The binder, a 68-residue miniprotein, covered a surface of an S26 family signal peptidase made up of an exposed strand edge and the aromatic-rich loops and short helices around it. Every structure and binding outcome described here was computed, and none came from an experiment.

Target sequence: MILIIIASITIYGGIWPPASVVESESMQHSSEWQFGVINTGDIVLLKKVNDPVKNIITYVVGREIDYRTYGEYGQVILYNAPDGEVIIHRAMFYLSWNNGTPVISGYHNQSWMKVTDNYVIIYNCSYNGRNLYVNLQNLRGQDGFITVGDHNLATSPFFIAKYDAYVAADQNIFGYPPVKPDKVVAVAYGQIPWLGLIKLNIMRIYGEWPYYNEVPRYAYDYLFATLFVIFVIPYISYYSYKKIKR

Starting binder: MVKLTEELMEELLNRFDNATDDDDENEKALKKKLKKLEKSLKYLKKNFKGDDDLEIDDDTLDFLKFFV

Predicted structure:
Amino acid sequence: MILIIIASITIYGGIWPPASVVESESMQHSSEWQFGVINTGDIVLLKKVNDPVKNIITYVVGREIDYRTYGEYGQVILYNAPDGEVIIHRAMFYLSWNNGTPVISGYHNQSWMKVTDNYVIIYNCSYNGRNLYVNLQNLRGQDGFITVGDHNLATSPFFIAKYDAYVAADQNIFGYPPVKPDKVVAVAYGQIPWLGLIKLNIMRIYGEWPYYNEVPRYAYDYLFATLFVIFVIPYISYYSYKKIKR
Amino acid sequence: MVKLTEELMEELLNRFDNATDDDDENEKALKKKLKKLEKSLKYLKKNFKGDDDLEIDDDTLDFLKFFV
Repeated sequence: MILIIIASITIYGGIWPPASVVESESMQHSSEWQFGVINTGDIVLLKKVNDPVKNIITYVVGREIDYRTYGEYGQVILYNAPDGEVIIHRAMFYLSWNNGTPVISGYHNQSWMKVTDNYVIIYNCSYNGRNLYVNLQNLRGQDGFITVGDHNLATSPFFIAKYDAYVAADQNIFGYPPVKPDKVVAVAYGQIPWLGLIKLNIMRIYGEWPYYNEVPRYAYDYLFATLFVIFVIPYISYYSYKKIKR
Repeated sequence: MVKLTEELMEELLNRFDNATDDDDENEKALKKKLKKLEKSLKYLKKNFKGDDDLEIDDDTLDFLKFFV
């Protein structure tokens, strides 16, 4: 039964492994563990996307068609960053260039978005009502997705007073290039709660998980309760039944 | 909020350059957060000239001054 489920998920996703453990808080919407949002220690399922430019629903496209995943418009992607990190963040928009002029897929002068030659502002696009400022000046001539961690926007310490907007895009605060389609590993879907904390704590022993302070409140409590139900309750019930039976 | 002038960014980055390596082994989570902030400051300094009204929140600035 378990092997059939894994095979079905792998066939549907078209990718191996069909899941990834979430290592950081960058997609959280709360300090407490929250169902329906990506939390540190969750396992997300992965679906490979052919032709990512066409088939990924960005925040900009998603806001127009009222399409939401993980508590906000658009889809969350898994991508390979140039520094070797594998990142799970929201695709905000696809950026391309026509003779030095930025082209943003799905933009048609919506009232909640401003596009200039040098920057993009998306209004009211975080779970706490913040505006996003994306600087384009060092991205000129580079095609790709602009990506944001939902929590990184909501908690960004970097503010542009002139525009009442925060700097949080990976391409602005981490210096990554726009995410090219061939660097997109998958679109995230689903959620297996807190069980990834087992793998992460093993990784911590080897010094491979620096985000151990970013686990949301109650996630460990839920993990231990899950383990207790799975492993301890059946053992107690079996020995209690055996003693009663004589 | 504090205005994040080019002078303030240079001061903070100079503090990172002068920080000792012996604190790299104490807390991996703290070191990772500090490295991310240093990287963001470098990129912001490069891309955000003094005409953008760029600001940093007080708590993050205090954090940087305490640990760097």

The binder's strand, residues 54 to 56, paired with the target strand containing F158, F159 and I160. Its second helix ran from target Y212 past F174 to N138. All residues numbered above 68 belong to the target.

Carrying M1L, L4E, K28F and D57S, the first variant was predicted to attach far less firmly than the starting design. M1 and L4 had rested against target F159 and F158, and neither replacement kept a steady contact. F28 traded a hydrogen bond to the G207 backbone for glancing contacts, while S57 still held P157. Uncovering the two aromatic rings was a plausible cost, though no substitution was isolated.

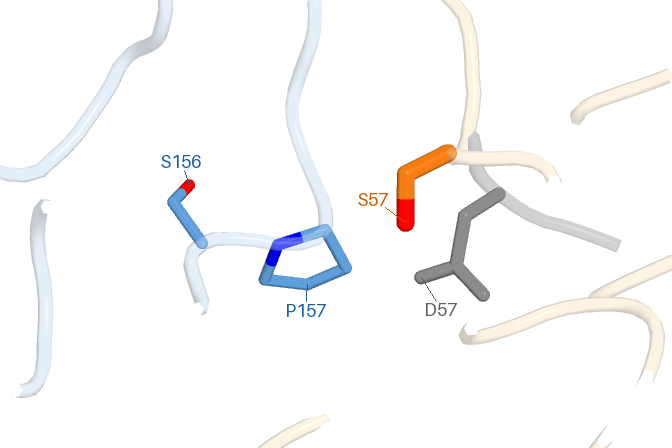
D57S beside target S156 and P157, with the old side chain gray, the new one orange and target residues blue. Dashes in these pictures mark polar contacts in a single prediction; only those that persist from model to model count as bonds in the text.

With K28E, A29S, K32A and D57A, predicted binding suffered badly. The original residues had bonded to target G207, touched Y212 and N213, formed a salt bridge with E85 and gripped P157, respectively. The variant could not be placed reliably on the target, so the cause remained unclear.

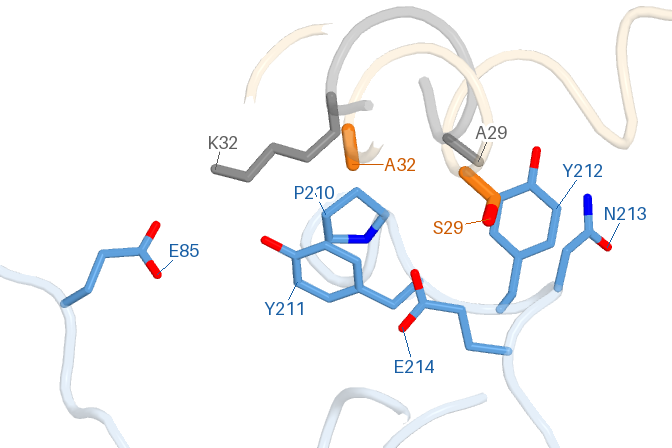
A29S and K32A near target E85 and P210 through E214.

Against the running best, still the starting design, the A29F variant lost on predicted affinity. Alanine in the second helix had touched target Y212 and N213, and phenylalanine reached Y211 and E214 as well. Wider contact did not help, perhaps because the ring was too bulky for the helix to sit comfortably.

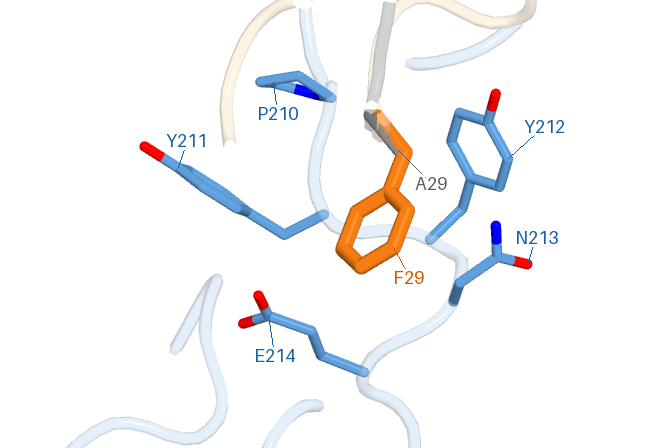
A29F against target P210 through E214.

Modelled binding by the variant combining A29L, D52S, L54F and E55Y trailed that of the running best. L29 shifted from target Y212 toward P210 and Y211, and S52 gave up faint contacts. On the strand, F54 still met I160, while Y55 kept the backbone bond to F159 and added A161. Bulk at 29 was again a suspect, but not the only one.

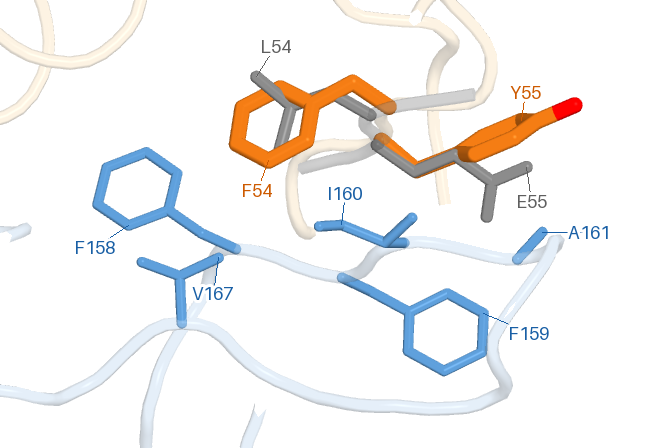
E55Y and L54F along target F158 through A161, with V167 nearby.

Bearing M1Y and T60V, the binder was expected to bind much less strongly. M1 had lain against target F159, and T60, in the third helix, against P157. No trustworthy placement emerged to show which substitution disturbed this end of the target strand.

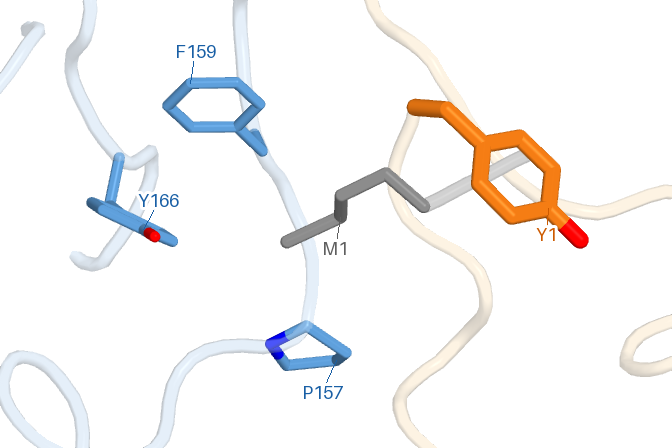
M1Y near target P157, F159 and Y166.

Adding M1Q alone made predicted binding far weaker. Glutamine only grazed target F159, and binder E55 also lost its side-chain contact with that ring. Methionine's flexible, nonpolar chain probably covered F159 in a way the polar amide could not, and the earlier leucine and tyrosine variants were consistent with a specific need for it.

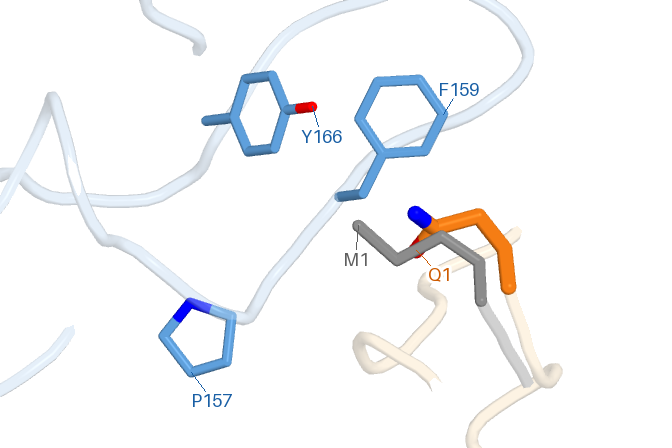
M1Q near target P157, F159 and Y166.

Carrying A29F and L54F, the binder was predicted to attach much less firmly. F29 touched only target N213, and F54 met I160 as leucine had. Binder K32 left P210 and Y211, and K39 lost its salt bridge to D83, although new polar contacts formed with Y212 and E214. The drop exceeded that of A29F alone, suggesting that the ring at 54 added a cost.

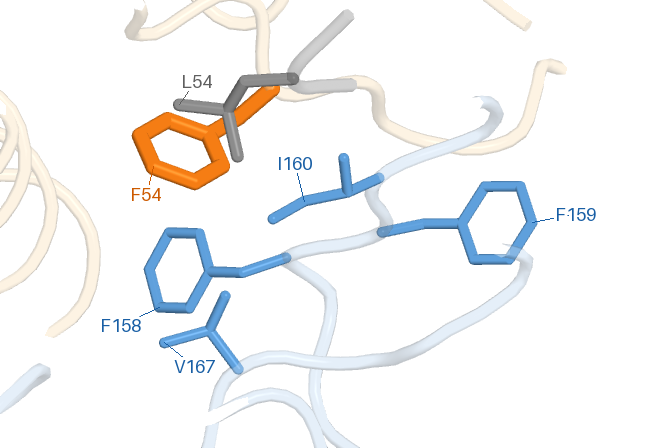
L54F near target F158, F159, I160 and V167.

With A29P, computed binding improved, and this variant became the running best. Proline touched the same target residues as alanine, Y212 and N213, so the contacts alone did not explain the gain. Proline is often comfortable at the start of a helix, and it may have stiffened the backbone while offering Y212 a compact nonpolar face.

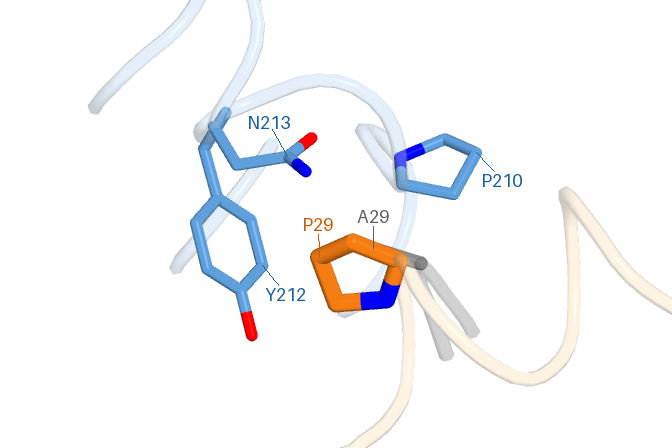
A29P beside target P210, Y212 and N213.

Against that design, the variant with K39I and E55Y won on predicted affinity, and both substitutions were carried forward. I39 stayed against target F174, giving up the salt bridge to D83. Y55 kept the backbone bond to F159 and lay against A161, while binder D53 gained a hydrogen bond to the K162 backbone. Less charged side chains may have suited these nonpolar patches, though the credit could not be divided.

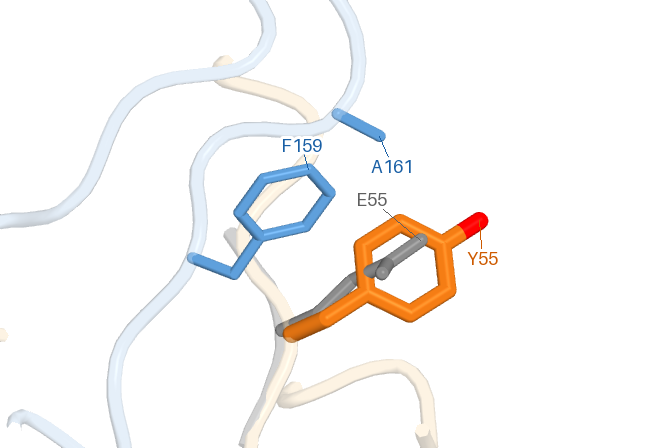
E55Y beside target F159 and A161.

Predicted binding by the variant with K28P, K32A, K33R and S40N surpassed that of the running best, which it replaced. P28 exchanged the bond to target G207 for contact with P210, and A32 still touched P210 and Y211. Position 33 stayed clear of the target. N40 preserved the contact with F158 and the hydrogen bond to the I173 backbone. Compact residues may have fitted better around P210, but none was tested alone.

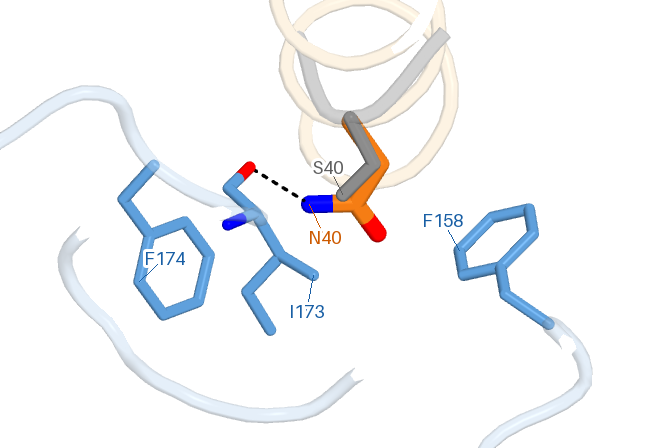
S40N among target F158, I173 and F174.

Bearing P29A, K36H, K46N and Y55L, the binder was modelled to bind less strongly. A29 gained a backbone hydrogen bond to target Y212 but lost N213, and H36 left F174 for Y211. N46 skimmed N138 as lysine had, and L55 retained tyrosine's contacts. Removing the proline probably contributed, given its earlier effect alone.

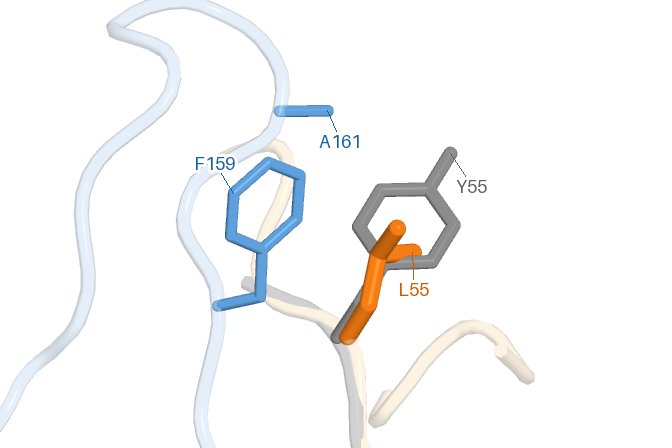
Y55L beside target F159 and A161.

Adding Y43A and D57S made little difference to expected binding, and neither was kept. Tyrosine had covered target F174 and G175, whereas alanine touched I173 and F174. S57 preserved the bond to P157, which ran through the backbone and so seemed not to require aspartate.

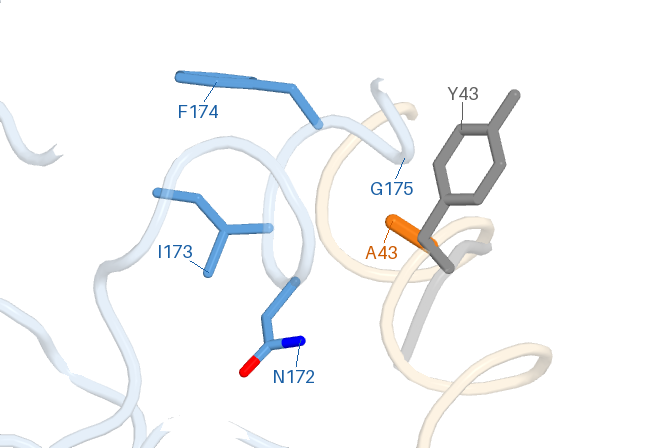
Y43A against target N172 through G175.

Carrying D23N and N47A, the binder was predicted to attach with about equal firmness, and the running best stood. Loop position 23 made no lasting target contact either way. A47, at the end of the second helix, lost the hydrogen bond to N138, implying that this bond contributed little.

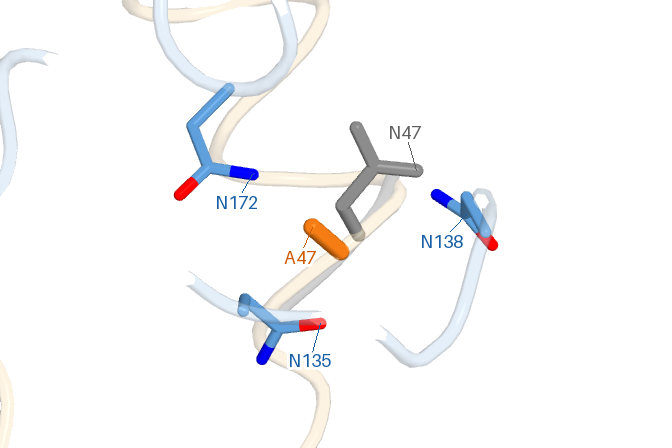
N47A near target N135, N138 and N172.

With E27A, I39V, L44E and D53G, computed binding suffered. A27 still brushed target Y212, and V39 still met F174. E44, however, put a charge against nonpolar F158 and V167, while G53 kept the backbone bond to A161 but lost K162. Either of the latter two changes could have been responsible.

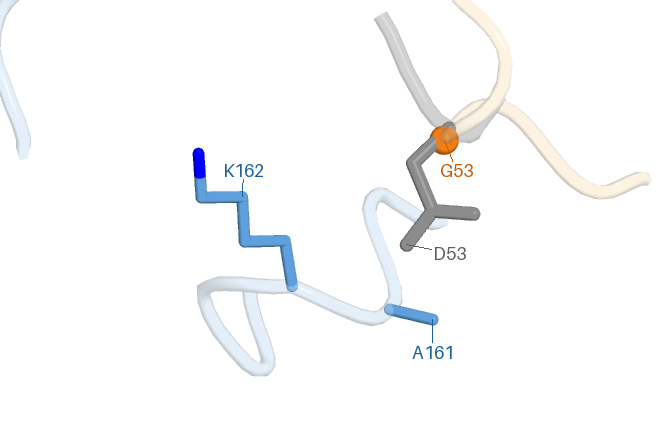
D53G beside target A161 and K162.

Against the running best, the variant with E27F, K36G, L37I and I56K lost heavily on predicted affinity. E27 and L37 had been marginal, but K36 had lain against target F174 and I56 against F158. No dependable binding arrangement was found. Glycine within a helix and lysine facing an aromatic ring were both plausible liabilities.

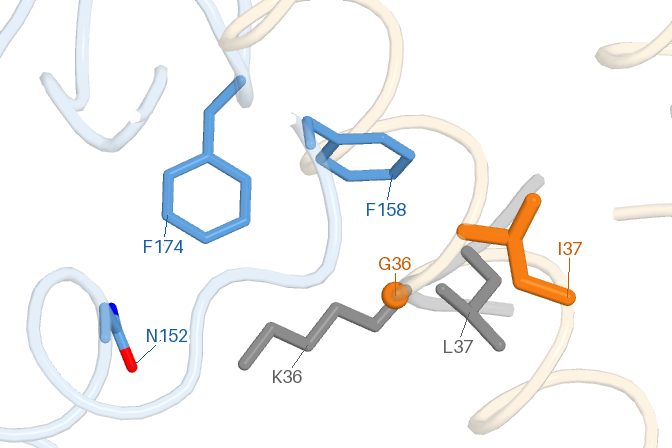
K36G and L37I near target N152, F158 and F174, with the variant laid onto the earlier design's pose.

The best design overall carried K28P, A29P, K32A, K33R, K39I, S40N and E55Y. It was predicted to bind far better than the start, with a confidently modelled interface.

Final binder: MVKLTEELMEELLNRFDNATDDDDENEPPLKARLKKLEINLKYLKKNFKGDDDLYIDDDTLDFLKFFV

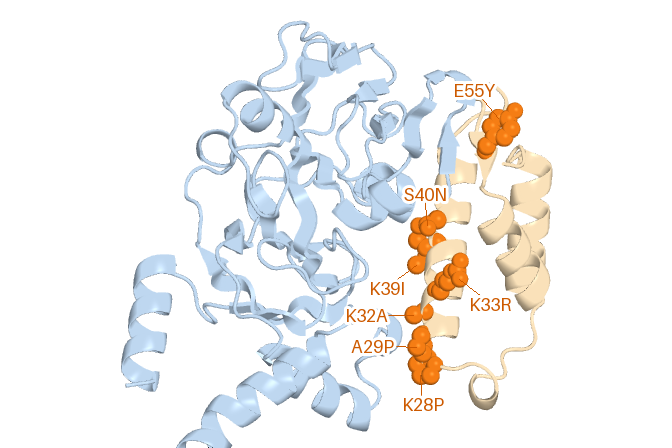
The final complex, with the target pale blue, the binder pale orange and side chains that differ from the start as orange spheres.

The predictions favored a binder that paired its backbone with target P157, F159 and A161 through positions 57, 55 and 53, and covered the neighboring side chains with nonpolar ones. M1 on F159 had the clearest support. L4, L44 and I56 surrounded F158, while F48 and L54 covered I160, although most were never tested alone. Along the helix, the preferred design placed compact P28, P29 and A32 against target P210 through N213, laid K36 and I39 against F174, and bonded N40 to the I173 backbone. Positions 43, 47 and 57 appeared to tolerate smaller side chains, and the salt bridges to D83 and E85 seemed dispensable. The predictions argued against replacing M1 or adding bulk at 29 and, more tentatively, against phenylalanine at 54 or charges facing F158.